The starting design is a 93-residue helical minibinder set against a LolA family protein from Flavicella. Its third helix lies across the target's β-strands, and its second helix covers the neighbouring surface. All structures and outcomes described here come from computation, and none has been measured in an experiment.

Target sequence: MKNIAIYTFSFCLLLMTINLNAQSKSEQLLNEVSAKMSSFENMYIKFNYVLENKEVDMIQEASGSVYTQGEKYHLEFMDNIFLYDGNNTYVILTEDEEINVIDGSSEEDMLNPSKLLFFYKEGFTYQWDALKTIEGNKIQYIKLTPIDSQSEASYFLLGVNNVTKIIHSIKEVGNNGTVTLFSIEEFEANQDISKNLFIFDESKYTEQNFTINK

Starting binder sequence: MEDLEEEAEELAERFEAVYEALTSRASGAFARIMDAFANRFYEAQGLPPYPPERRRPRRSSPGDLRFFLHFLFFIILYAQYPKYRREVRREER

Computed backbone of the complex, before any changes:
Amino acid sequence: MKNIAIYTFSFCLLLMTINLNAQSKSEQLLNEVSAKMSSFENMYIKFNYVLENKEVDMIQEASGSVYTQGEKYHLEFMDNIFLYDGNNTYVILTEDEEINVIDGSSEEDMLNPSKLLFFYKEGFTYQWDALKTIEGNKIQYIKLTPIDSQSEASYFLLGVNNVTKIIHSIKEVGNNGTVTLFSIEEFEANQDISKNLFIFDESKYTEQNFTINK
Amino acid sequence: MEDLEEEAEELAERFEAVYEALTSRASGAFARIMDAFANRFYEAQGLPPYPPERRRPRRSSPGDLRFFLHFLFFIILYAQYPKYRREVRREER
């Protein structure tokens, strides 16, 4: 009786450790991607954005760029600049010649691109998907299905360069027939970039007669 | 002419839907940015500002990808408003 109880306990412990250590291929790849993205001191991303809804014959496409260093970022999209210098967020509306300054005491960080590169870490179930060759690169796709049943997204398709572990693309498939594709066209890390990218040059804009709202 | 006016109307409907989705989940600095953009878009259409009472406090975590992707669309709509507004005004004359 004691020998049987010992074998049963040891088998249960073995089963428990096996279950606790098991990770899907998707989770393993996403951990590698997360570790890679976390390793960079700075990043430059040139991206393309496509939103399409064929039911209403709608397609919108635009390109942009972002520099990040730590919590700081400089995002340029459609000739507008969104700059976080570690203290304030500056919304530079070029065509309107207007700048809105937002106090950095806000806990809100929805625009920070460096945090968005980790969106896949929580809130999803993961499914291993296709492996495709795109422009000579092996892109592994992972299907992300939101756990929140009230999500307006049916799923996301995350494309990862299987060799470099750099994110290649993010596709959102919405419940309403809208498909959004965010594609990284250029990625560079740990470059010698000017710290002035993260500093708001107020005199430059004052000389150009911008209205600065603080 | 008819295609431009119809496209502008559909764009305005998409803008309002995206704006409502964003403002229902945004707070603080993000809401102020979106309000500034929306007010200029509505003003260009001859509409009053979007009522702030329809906004809800955000409950999602920071860095919500869905917010980011819809914010990029919001910026596209904002950037196009001078083009559509001028073209519509010219045709109505």

From the third helix, the binder's Leu65, Phe68, Leu69, Leu72, Ile75 and Ile76 meet a largely nonpolar target surface that includes Tyr49, Phe77, Leu116, Phe156 and Phe182. From the second, Ile33 and Phe37 rest around the target's Val91. Binder arginines pair with acidic target residues at the edges. Each candidate is built on the current lead, initially this design, and compared with it.

Phe67Arg/Leu72Glu/Tyr81Gln scores below the starting design. No reliable binding pose emerges, so only the old contacts offer clues. In the third helix, Phe67 lies on the target's Met110, Leu72 sits among its Phe47, Tyr49, Phe77 and Phe182, and Tyr81 has no regular partner. Burying a carboxylate among those rings is a likely cost, though the three changes cannot be separated.

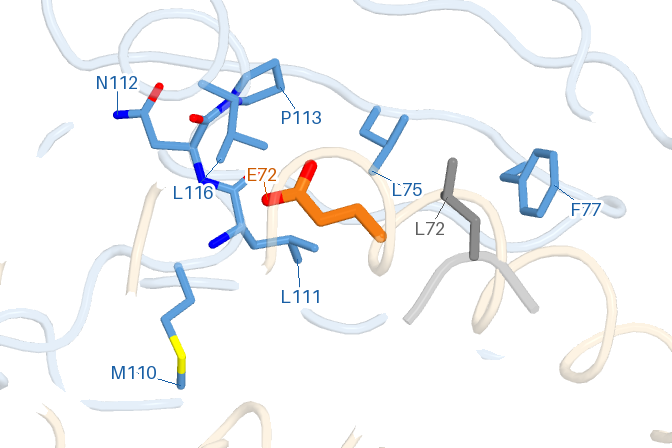
Leu72Glu, overlaid on the earlier pose near the target's Leu75, Phe77 and Leu111, with the old side chain gray, the new one orange and target residues blue. In every panel, a dashed line is a polar contact in that particular model; the text counts only contacts that most of the models share.

Phe37Tyr/Tyr81Lys also scores below the lead, and its placement is uncertain. Phe37, in the second helix, ordinarily fits against the target's Phe82, Val91 and Leu93, where an added hydroxyl may find neither room nor a partner. Tyr81 makes no lasting contact, but it is replaced in both candidates so far and could contribute.

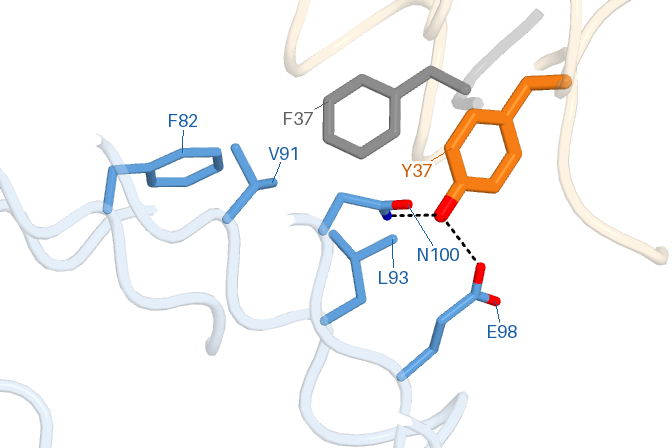
Phe37Tyr beside the target's Phe82, Val91 and Leu93.

Arg58Glu/Phe68Lys falls below the lead, again without a dependable pose. The binder's loop residue Arg58 forms a salt bridge with the target's Glu108, which a glutamate would repel. Phe68 nestles against the target's Leu111, Leu116 and Phe182, a poor environment for a charged amine. Either change could explain the loss.

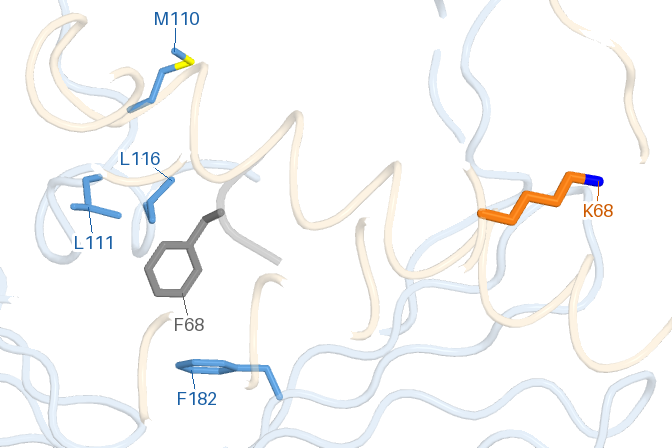
Phe68Lys, overlaid on the earlier pose, with the target's Met110, Leu111, Leu116 and Phe182.

Phe30Trp/Ser61Gly scores above the starting design and becomes the current lead. In the second helix, Phe30 touches the target's Glu108, Met110 and Leu111, whereas tryptophan settles on Leu111 alone. Loop position 61 stays clear of the target, and the binder's His70 gains a hydrogen bond to the target's Glu172. The broader ring may seat better, or glycine may relax the loop, but the contacts do not decide the matter.

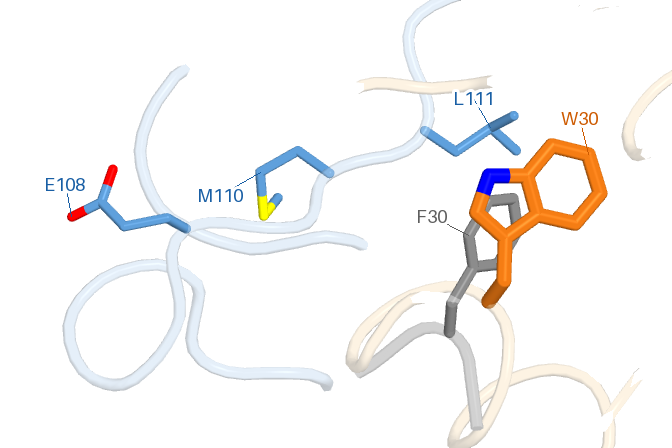
Phe30Trp with the target's Glu108, Met110 and Leu111.

Phe71Tyr/Gln80Ser scores far below the lead and yields no trustworthy pose. Both positions are in the third helix, where Phe71 rests on the target's Phe82 and Gln80 hydrogen-bonds to its Gln60. Tyrosine may push a hydroxyl into a nonpolar contact, while serine is probably too short to keep the bond.

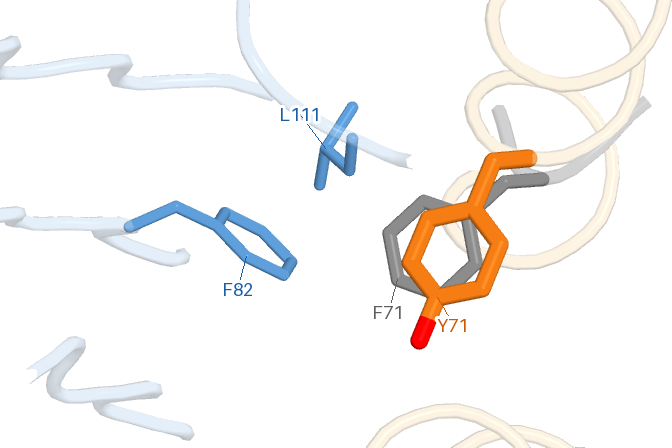
Phe71Tyr near the target's Phe82 and Leu111.

With Leu69Ala/Ala79Gln, the design scores below the lead. Leu69 packs against the target's Tyr49, Thr180 and Phe182. Alanine keeps the backbone hydrogen bond to Tyr49 but packs only against Phe182, and the binder's His70 loses its bond to Glu172. Further along the helix, Gln79 stays on the target's Met78 and adds a hydrogen bond to its Asn80, apparently too little to make up for the lost packing.

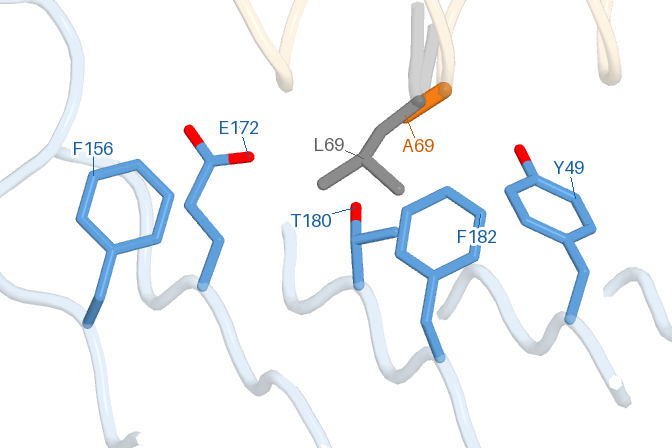
Leu69Ala among the target's Tyr49, Thr180 and Phe182.

Gly28Tyr/Ile33Leu/Asp64Leu comes in below the lead. The new loop tyrosine merely grazes the target's Glu107. Leu33 keeps isoleucine's contacts with the target's Val91 and Ile102 and adds Asn100, while Leu64, in the third helix, reaches its Met110. However, the binder's Phe37 loses touch with Val91. Disturbed packing of the second helix, or the loss of a flexible glycine, may outweigh the additions.

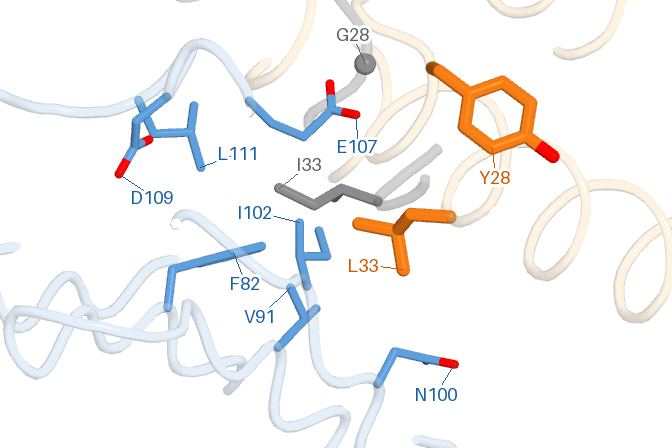
Ile33Leu and Gly28Tyr with the target's Val91, Asn100, Ile102 and Glu107.

Gly63Met/Leu69Val likewise scores below the lead. Methionine extends from the binder's loop onto the target's Met110, Leu111 and Leu116, where glycine only brushes Met110. Val69 retains the backbone bond and the contact with the target's Thr180, but no longer packs against Tyr49 or Phe182. The binder's Leu72 also leaves Phe182, and His70 loses its hydrogen bond. Both shorter replacements for Leu69 thus accompany a decline, suggesting that leucine's reach matters.

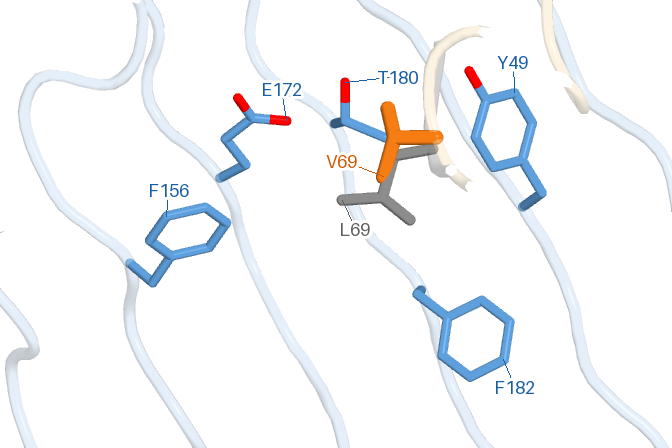
Leu69Val among the target's Tyr49, Thr180 and Phe182.

Arg32Lys/Ala79Arg scores level with the lead, which stays in place. Lysine gives up Arg32's contact between the second helix and the target's Ile102. Arg79 keeps alanine's contact with the target's Met78, hydrogen-bonds to that residue's backbone, and forms salt bridges with its Asp79 and Glu95. The changes may cancel, or these charge pairs may be worth little in water.

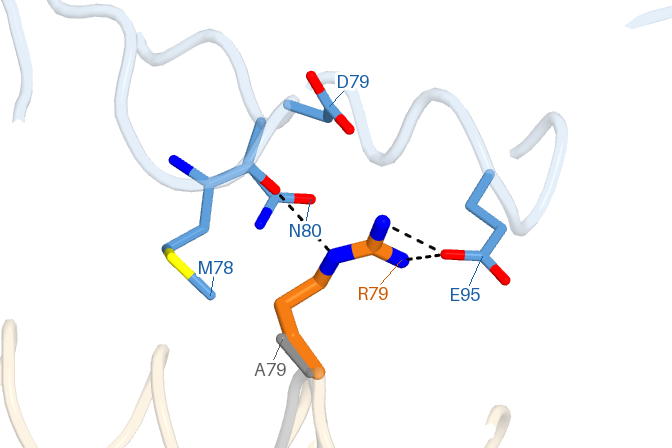
Ala79Arg beside the target's Met78, Asp79 and Glu95.

Arg66His scores above the lead and is carried forward. This third-helix arginine forms salt bridges with the target's Glu152 and Glu172. Histidine still lies against both, but trades the bridges for a hydrogen bond to Glu172. Nearby, the binder's Phe67 gains contact with the target's Leu111, and Leu69 with Glu172. As the only change, histidine earns the credit, perhaps because a compact ring lets the helix seat more closely than a long, flexible side chain does.

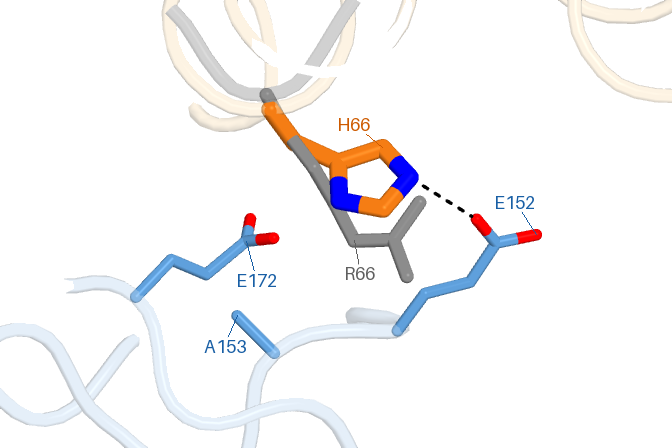
Arg66His with the target's Glu152, Ala153 and Glu172.

Ala29Gln/Glu43Arg/Pro82Met scores above the lead and replaces it. In the second helix, Ala29 scarcely reaches the target's Ile102, whereas glutamine lies against it and hydrogen-bonds to Thr89. Arg43 replaces an unpartnered glutamate and forms a salt bridge with the target's Glu98. Met82 only skims the target's Asp96, but removing proline may steady the third helix, whose Arg86 now pairs with that aspartate. Although Phe67 loses its contact with Leu111, the added polar pairings plausibly account for the shared gain.

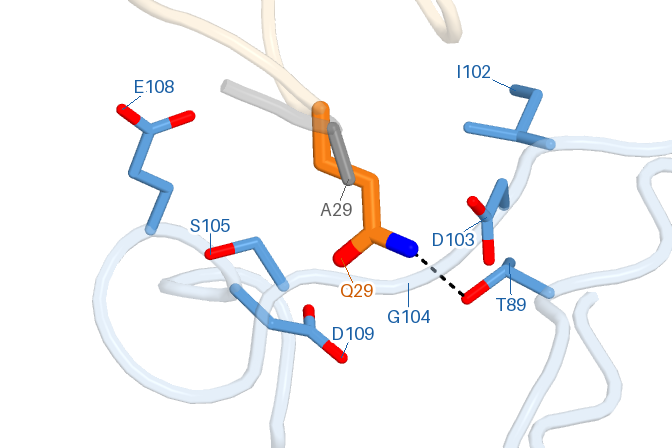
Ala29Gln near the target's Thr89, Ile102 and Gly104.

His66Tyr/Gln80His scores about even with the lead and is not retained. Tyr66 lies against the target's Glu152 and Glu172 without histidine's hydrogen bond, which hints that ring packing matters more here than that bond. His80 preserves glutamine's hydrogen bond to the target's Gln60.

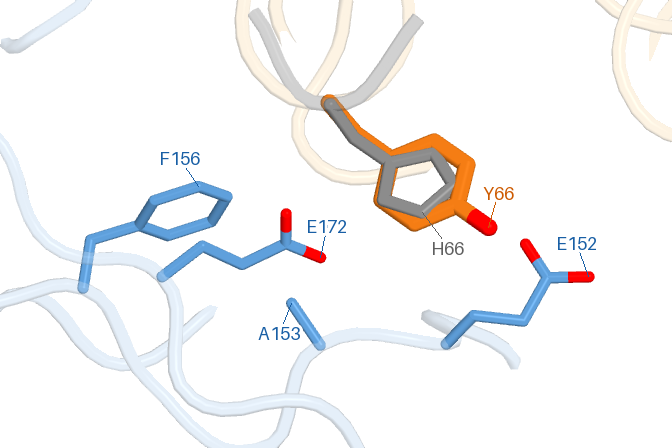
His66Tyr with the target's Glu152, Phe156 and Glu172.

Ser27Gly/Asp64His scores above the lead, and both changes are kept. Asp64 hardly touches the target's Leu116, while histidine packs against its Met110 and Leu111. Gly27 brings a previously detached loop position into faint contact with the target's Glu108. A ring probably suits this nonpolar patch better than a carboxylate does. Yet Leu64 also reached Met110 in a candidate that lost ground, so removing the charge is no guarantee, and the glycine may contribute.

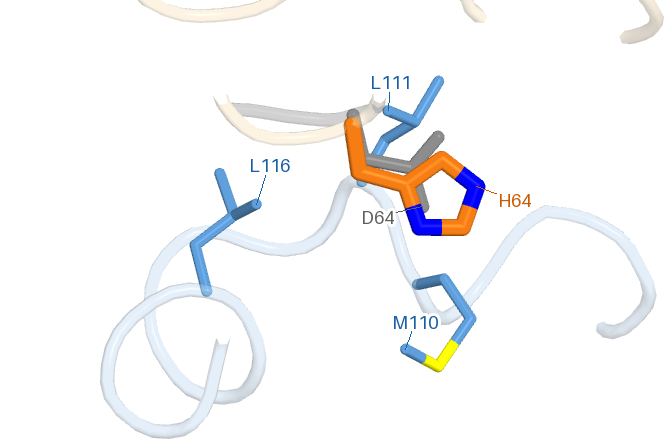
Asp64His against the target's Met110, Leu111 and Leu116.

Leu65Met/Phe73Leu leaves the score essentially unchanged, and the lead stands. Met65 keeps leucine's contacts with the target's Phe119 and Phe156 and extends to Leu116 and Ile170. Leu73 holds the target's Leu51 and Gln60 but loses the phenylalanine's contact with Met58. Elsewhere, the binder's Arg14 and Arg59 gain hydrogen bonds to the target's backbone, while Arg86 loses its salt bridge. Both nonpolar substitutions appear tolerated.

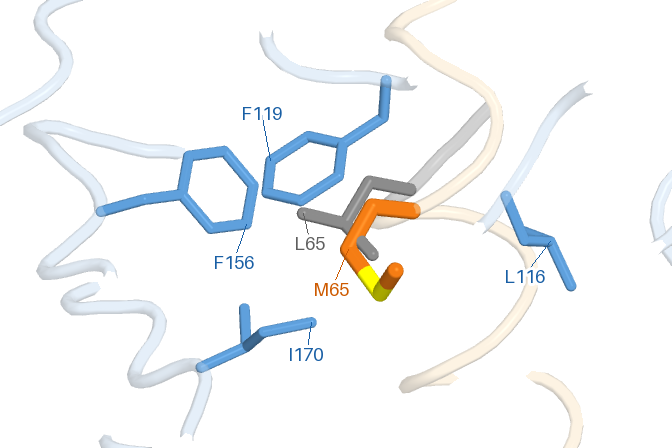
Leu65Met among the target's Leu116, Phe119, Phe156 and Ile170.

Pro62Ala/Leu65Met also scores on a par with the lead and is set aside. The loop proline lightly touches the target's Asp148, whereas alanine rests on its Phe124 and Pro146. Met65 makes the same broader contacts as before. A second neutral result suggests that leucine already fills this site adequately.

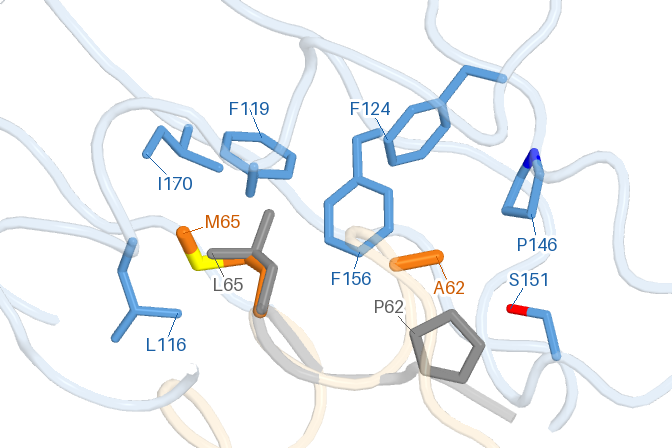
Leu65Met and Pro62Ala with the target's Phe119, Phe124, Pro146 and Phe156.

Ser24Arg/Phe73Leu scores much the same as the lead and does not displace it. Position 24, in the first helix, has no consistent target partner with either side chain. Leu73 again gives up the target's Met58. The binder's Arg14 bonds to the backbone of the target's Val56, and His70 loses its bond to Glu172. Position 73 evidently can manage without an aromatic ring.

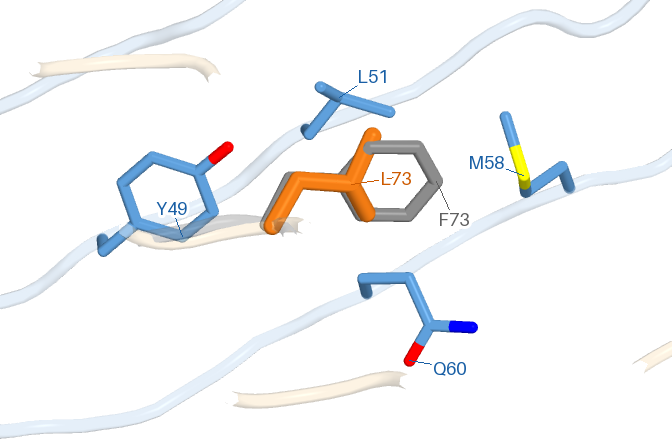
Phe73Leu beside the target's Leu51, Met58 and Gln60.

His70Met/Tyr78Phe scores roughly equal to the lead and is not adopted. Met70 loses the hydrogen bond to the target's Glu172. Phe78 loses tyrosine's bond to the target's Asp96 and only grazes Leu93, on which the tyrosine rests. Meanwhile, the binder's Arg40 gains contact with Leu93, and Leu69 with Tyr49. Both third-helix hydrogen bonds seem dispensable, possibly because water or this repacking compensates.

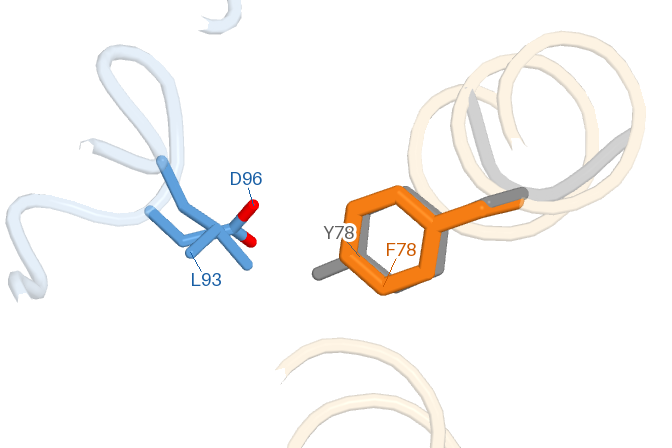
Tyr78Phe with the target's Leu93 and Asp96.

The best design overall is therefore the lead carrying Ser27Gly/Ala29Gln/Phe30Trp/Glu43Arg/Ser61Gly/Asp64His/Arg66His/Pro82Met. It scores far above the starting design, and its interface is predicted with confidence.

Final binder sequence: MEDLEEEAEELAERFEAVYEALTSRAGGQWARIMDAFANRFYRAQGLPPYPPERRRPRRSGPGHLHFFLHFLFFIILYAQYMKYRREVRREER

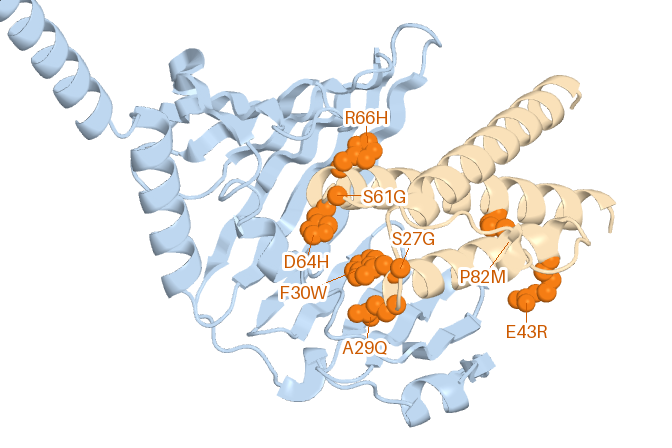
The final complex, with the target pale blue, the binder pale orange and side chains that differ from the start as orange spheres.

For this target, the predictions favor a nonpolar core built from the binder's Phe68, Leu69, Phe71, Leu72, Ile75 and Ile76, supported by Ile33 and Phe37 in the second helix. Position 69 appears to need leucine's length, while 65 accepts leucine or methionine and 73 phenylalanine or leucine. Around that core, they favor tryptophan at 30 and histidine at 64 on the target's Leu111, a ring at 66 against its Glu152 and Glu172, glutamine at 29 toward its Thr89, and arginines facing its Asp96 and Glu98. Only the benefit of His66 is shown in isolation.

The predictions argue against charges at binder positions 68 and 72, hydroxyls on the rings at 37 and 71, shorter side chains at 69, and an acid at 58 opposite the target's Glu108, although each was tested alongside other changes. Additional contacts alone do not reliably improve predicted binding, and the designs that advance refine the edges while leaving the core side chains intact.